The surface this binder covers on its target, a bacterial STAS/SEC14 domain-containing protein, is helical and largely hydrophobic, with a tyrosine, two asparagines, a threonine and a lysine offering polar groups. The binder is a 64-residue miniprotein that meets it with two helices.

The target sequence: MKEYKLEIKQIGDYLYAYYEAEKDSVALSNELWGKISSTMSSCNLSKLLVVENIKINPGSVLDVYNIVNAVIKLDFRGKAIAFVDLIEDHYSSNKFGETLAVNLGVNGKIFKTIEEAEEWLKTQL

The starting binder: STPEQLLRVLPLRISVALADATLRILRAAIDSGVGTKQTHKIFAQFLRIRAEIVAQLAEAEKAV

This is the structural model for those sequences.
Amino acid sequence: MKEYKLEIKQIGDYLYAYYEAEKDSVALSNELWGKISSTMSSCNLSKLLVVENIKINPGSVLDVYNIVNAVIKLDFRGKAIAFVDLIEDHYSSNKFGETLAVNLGVNGKIFKTIEEAEEWLKTQL
Amino acid sequence: STPEQLLRVLPLRISVALADATLRILRAAIDSGVGTKQTHKIFAQFLRIRAEIVAQLAEAEKAV
């Protein structure tokens, strides 16, 4: 039985991915982002908007490290990745994760709203 | 490097680089005076994590 919902669709020149779950984990992140990565390749797209709705985000620096470590190995370099978390309380953890990913050369940025994310994606090549 | 070597070595190098980034952020917090006992414990934890990954990397490089 799946403990998450994942919706992926193409919107113009970018891939839109929405997912929701109760609690984040390395295993969940690997599965979700693995499917997103595969769809990016199949559609030959270079722009991605991810919208996350997970009730319980990682609670520690170690948890964020482990999740980013797993996801970054899927290799999103050369892509523009906009990330929106629907739960405002998660911003500091998301900002730490963004900082780690950017340090490893990922063109990724977090936003508070889908509108801001879409505007940023329009500026990307 | 061979494809097999890259599959074993590259993920470990990425993990070391990510641990280094984590340590830099924690160091900055300590240096700015935000850090407390908890910040110092996490910093020490990541020093040990990095050392373990480096040891694994060294073994992966010898196996080739």

All structures and outcomes here are computed, and none has been measured at the bench. Each variant is made from the best design so far, the reference, and compared with it.

The first variant combines L18A and A19M on the binder's first helix. L18 lies against target Y65, V68, N69, L100 and L104, while A19 rests on Y65. In the prediction, the pair appears detrimental to binding, and the start remains the reference. The variant cannot be placed reliably on the target. Losing the leucine's broad contact could be responsible, as could crowding by the methionine.

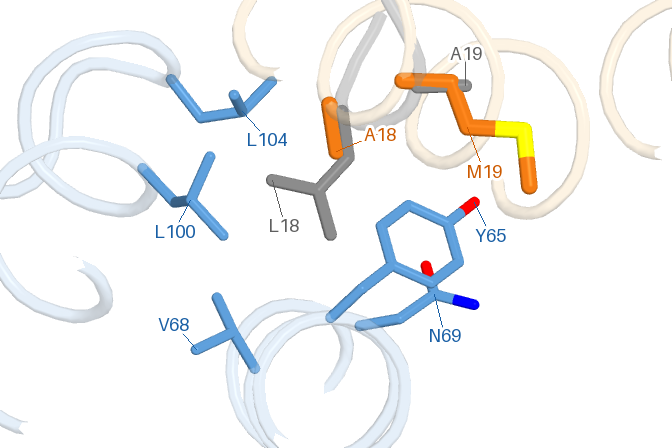
L18A and A19M laid onto the earlier design's pose, with old side chains gray, new ones orange, and target Y65, V68, N69, L100 and L104 blue. Here and below, any dashes link polar atoms that lie close in one sampled model; the text goes by what most predictions agree on, which may be fewer bonds.

T39Q changes a second-helix residue that has no persistent contact with the target. The variant gives a predicted affinity gain and becomes the reference. The glutamine makes no lasting contact either, so the interface does not explain the improvement.

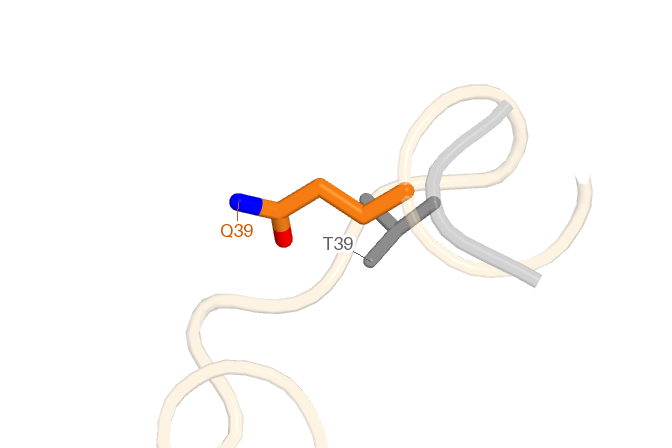
T39Q, with no target residue near enough to be drawn.

Next, A19R is paired with Q45V. A19 sits against target Y65, and Q45, on the second helix, only grazes target L62. Owing to these changes, the modelled complex weakens sharply, and neither is kept. No dependable binding mode emerges. I suspect that arginine is too long for the space beside the tyrosine, though Q45V may contribute.

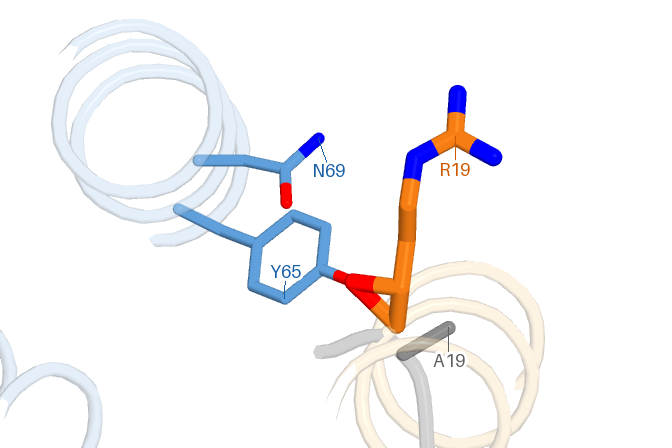
A19R beside target Y65 and N69.

I25Y puts an aromatic ring on the first helix where isoleucine meets target F96 and T99. The change appears inconsequential for predicted binding, so I25 stays. The tyrosine keeps F96 but gives up T99. Elsewhere, binder I14 and A17 pick up target L104 and binder T22 reaches F96, while binder A19 and F46 lose target Y65 and V61, respectively. These gains and losses may roughly cancel.

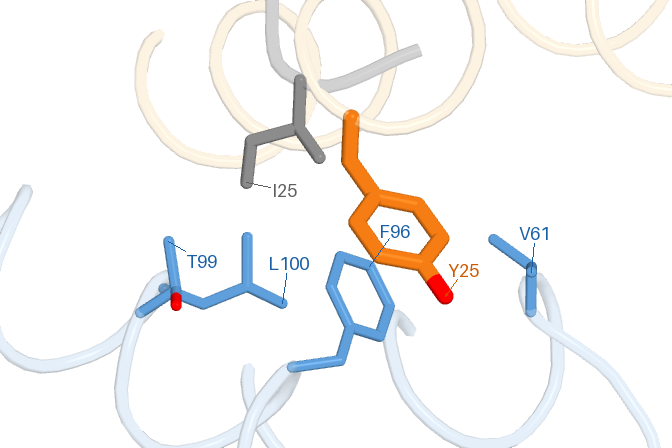
I25Y with target V61, F96, T99 and L100.

F46M replaces the second-helix ring that covers target V61, L62 and Y65. This variant shows a predicted affinity loss and is set aside. Methionine retains only Y65, although binder L26 now touches target V61. A flexible, narrow side chain probably covers this hydrophobic patch less well than a flat ring.

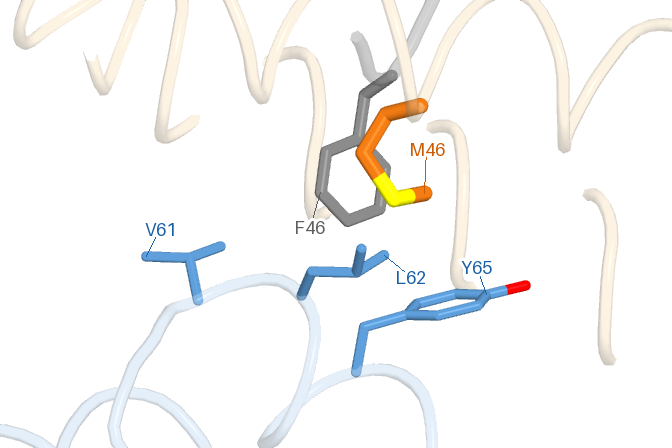
F46M with target V61, L62 and Y65.

A19F, on its own, enlarges the alanine that rests on target Y65. With this change the complex is predicted to weaken greatly, and the alanine stays. There is no trustworthy pose to inspect, but every variant with a larger residue here has fared worse, which suggests that the helix approaches Y65 too closely for much more than a methyl group.

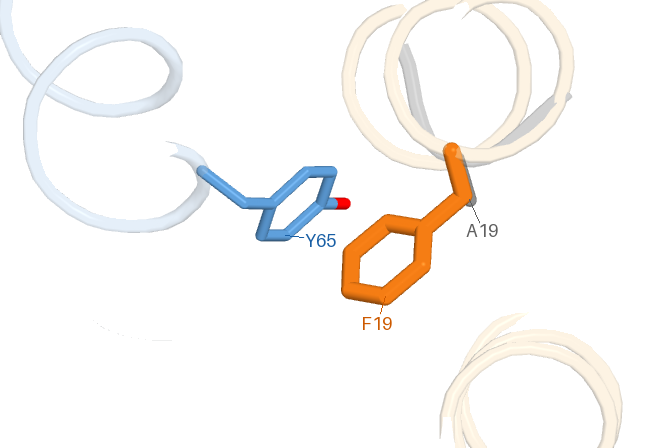
A19F laid onto the earlier design's pose, next to target Y65.

P11D changes a first-helix proline that leans on target K73. It appears beneficial to predicted binding and joins T39Q in the reference. The aspartate lies against the same lysine, with no new contact. A negative charge near K73 is a plausible advantage, and removing a proline may also suit the helix.

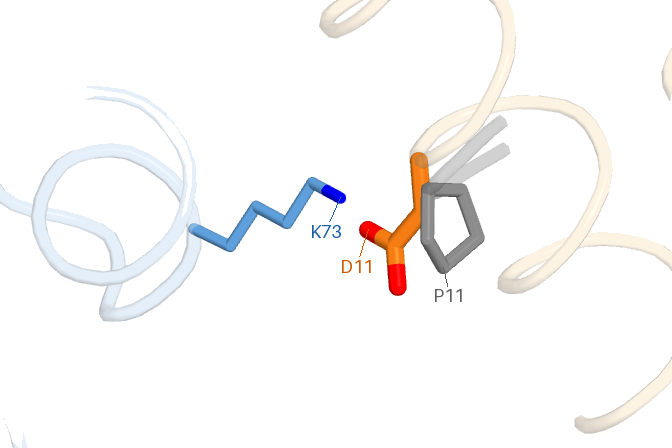
P11D beside target K73.

One turn along, I14F alters a residue that just brushes target N69, I72 and L104. The variant brings a large predicted affinity loss and is dropped. Its position on the target is uncertain, so I can only infer that a rigid ring fits poorly at this margin of the interface.

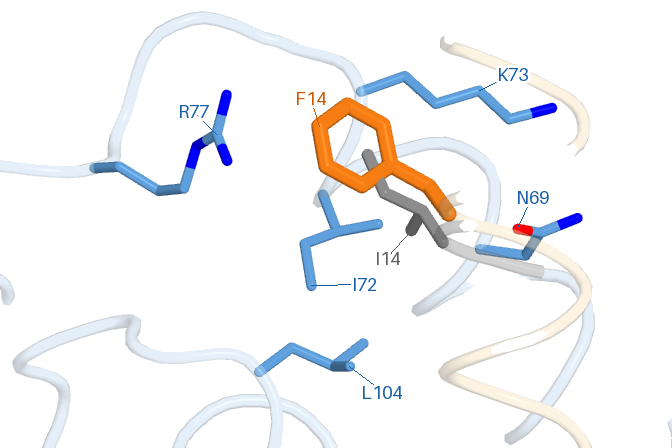
I14F with target N69, I72, K73, R77 and L104.

D11F exchanges the aspartate beside target K73 for a hydrophobic ring. Owing to D11F, the modelled complex weakens, and D11 is retained. Phenylalanine still touches the lysine, but the hydrogen bond from binder S15 to K73 disappears. Besides removing the complementary charge, the ring may draw the lysine away from the serine.

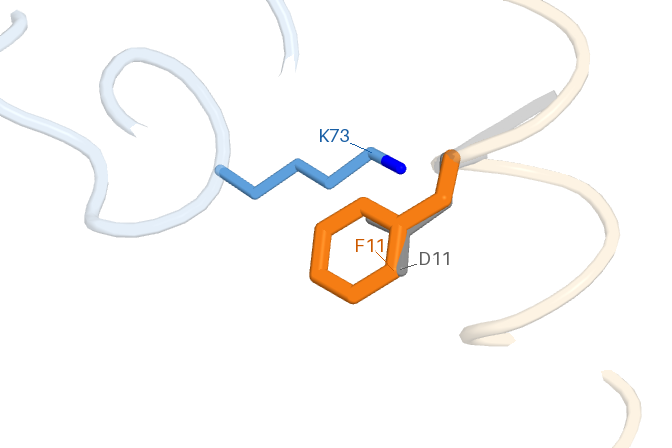
D11F beside target K73.

I42D introduces a charge on the second helix, where isoleucine contacts target V61. The change appears strongly beneficial to predicted binding and is carried forward. The aspartate still sits against V61, and the contacts offer no explanation. A carboxylate is hardly the usual partner for valine, so I would be wary of drawing a general rule from it.

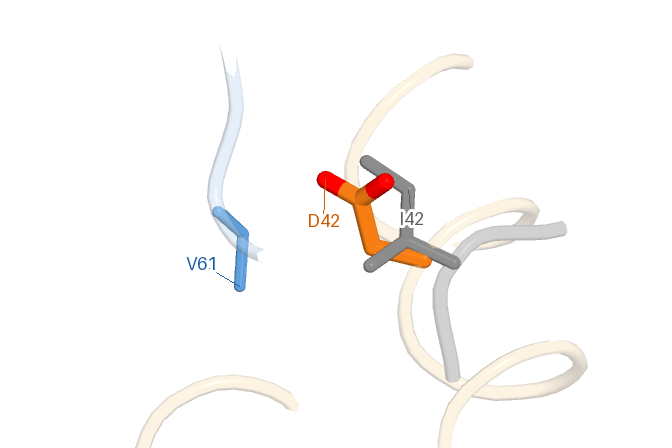
I42D beside target V61.

A21T and F46T alter both helices at once. A21 touches target N103, and F46 spans target V61, L62 and Y65. The variant suffers a large predicted affinity loss, leaving the reference unchanged. No reliable pose is found. Given the result with F46M, losing the ring is a likely cause, but the effect of A21T cannot be separated from it.

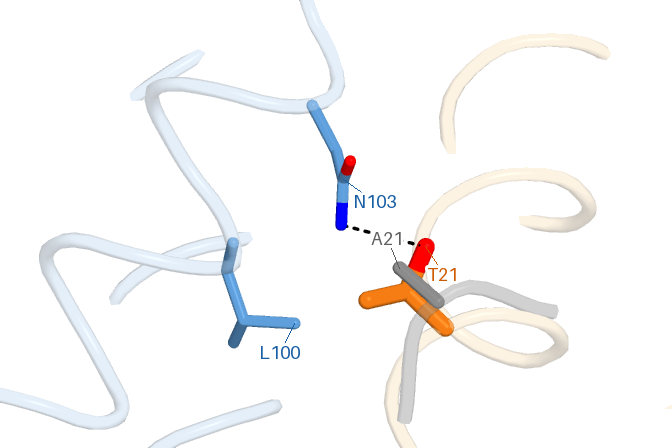
A21T with target L100 and N103.

I14T puts a smaller, polar residue in place of the isoleucine, which in the current reference rests on target K73. With I14T, the complex is expected to hold about as well as before, and I14 stays. The threonine only skims target N69, I72 and L104, suggesting that the isoleucine's packing contributes little.

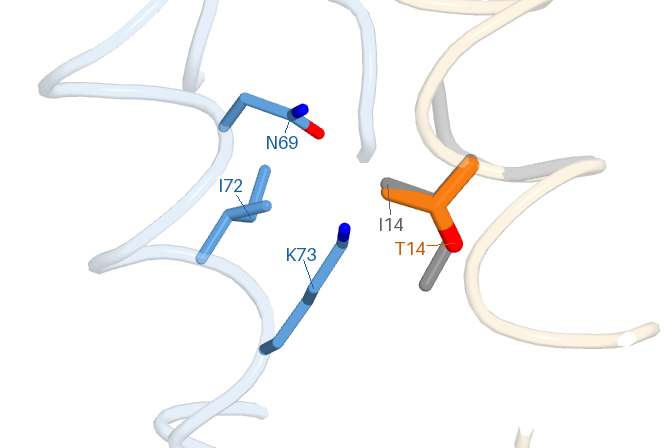
I14T with target N69, I72 and K73.

I14Y replaces that same isoleucine beside target K73 with tyrosine. It appears severely detrimental to predicted binding and is not kept. The tyrosine hydrogen-bonds to target R77 and lies against R77 and L104, but binder S15 loses its bond to K73. Since phenylalanine also fares badly and threonine is tolerated, aromatic bulk is the likely problem, and the new contacts do not make up for it.

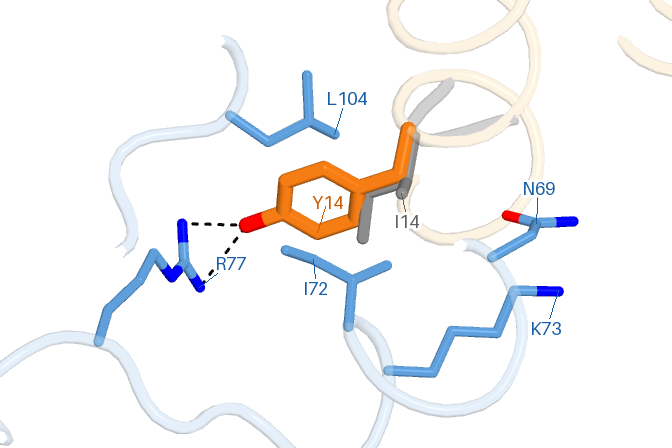
I14Y with target N69, I72, K73, R77 and L104.

A21V and T22V change neighbours on the first helix. A21 contacts target N103, while T22 makes only glancing contact with target V61, Y65, F96 and L100. This variant yields a predicted affinity gain, and both changes enter the reference. V21 keeps N103, and both valines now settle against L100. Better hydrophobic coverage of that leucine probably helps, though neither change can be credited alone.

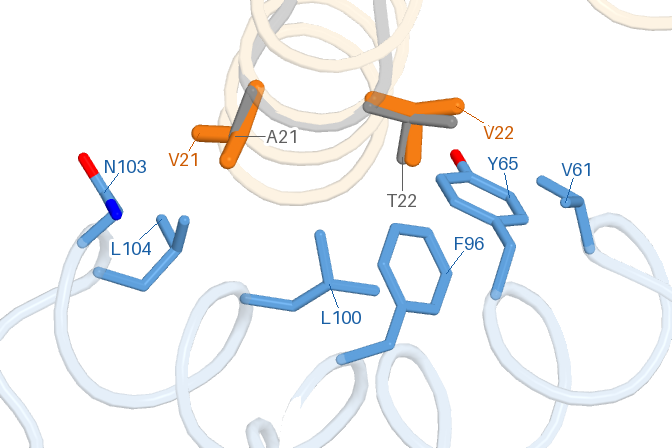
A21V and T22V with target V61, Y65, F96, L100, N103 and L104.

L18A now comes by itself, trimming the leucine that reaches target Y65, V68, N69, L100 and L104. Owing to L18A, the computed complex weakens, so the leucine stays. Alanine holds on to Y65 alone, and a new contact between binder V22 and that tyrosine does not compensate. A methyl group presumably leaves the hydrophobic centre of the site underfilled.

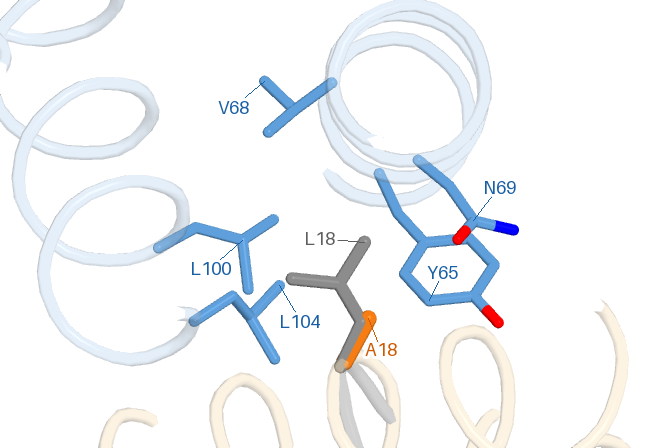
L18A with target Y65, V68, N69, L100 and L104.

A29K adds a positive charge farther along the first helix, where alanine has no consistent target contact. It appears inconsequential for predicted binding and is not adopted. The lysine finds no steady partner either, as one would expect of a position outside the interface.

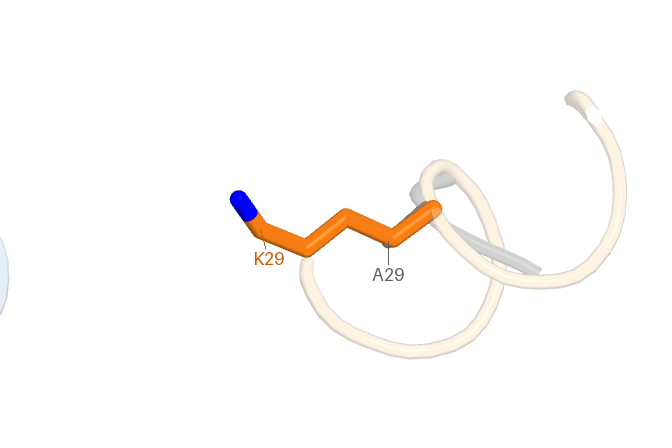
A29K, with no target residue close enough to show.

D11W places tryptophan where the aspartate meets target K73. The variant gives a predicted affinity loss, and the reference stands. As with phenylalanine, the ring touches K73 while binder S15 loses its hydrogen bond to that lysine. The repetition supports the idea that a large, uncharged residue here disturbs the polar arrangement.

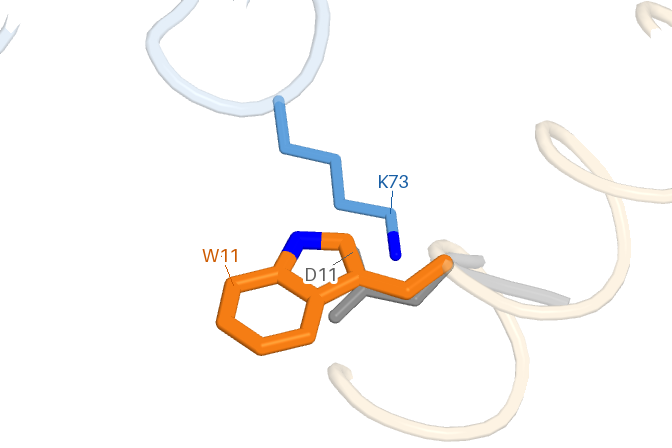
D11W beside target K73.

The best design overall is the reference established by A21V and T22V, which also carries P11D, T39Q and I42D. It is predicted to bind far better than the start, and its interface is modelled with confidence.

Its sequence: STPEQLLRVLDLRISVALADVVLRILRAAIDSGVGTKQQHKDFAQFLRIRAEIVAQLAEAEKAV

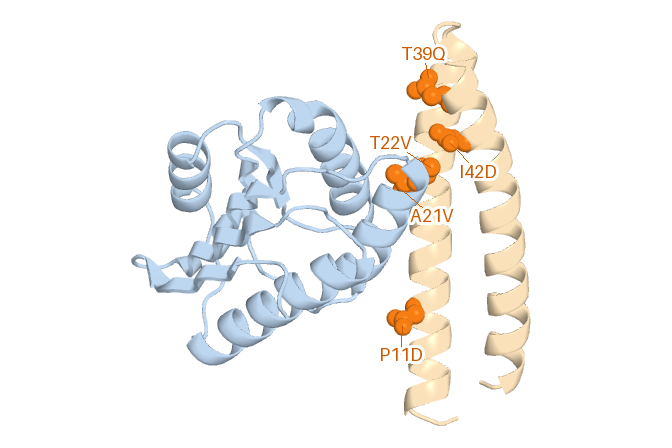
The whole final complex, with the target pale blue, the binder pale orange, and side chains that differ from the start as orange spheres.

What the predictions favor against this target is a well-covered hydrophobic centre. Binder position 18 wants a side chain with leucine's reach, bridging target Y65, V68 and N69 to L100 and L104, and position 46 does best with phenylalanine over target V61, L62 and Y65. Binder position 19 should stay as small as alanine against Y65. Valines at 21 and 22 are favored as a pair over target L100, while position 25 accepts isoleucine or tyrosine against target F96.

Around that centre, the predictions favor compact polar residues. Aspartate suits binder position 11 beside target K73, where binder S15 hydrogen-bonds to K73 and N69 and has a backbone-mediated bond with Y65. Binder R24 bonds to target N103, although neither it nor S15 is varied here. Aspartate at binder position 42 and glutamine at 39 are also preferred, for reasons the contacts do not reveal. The things to avoid are aromatic rings at 11 and 14, bulk at 19, and trimming the side chains at 18 or 46.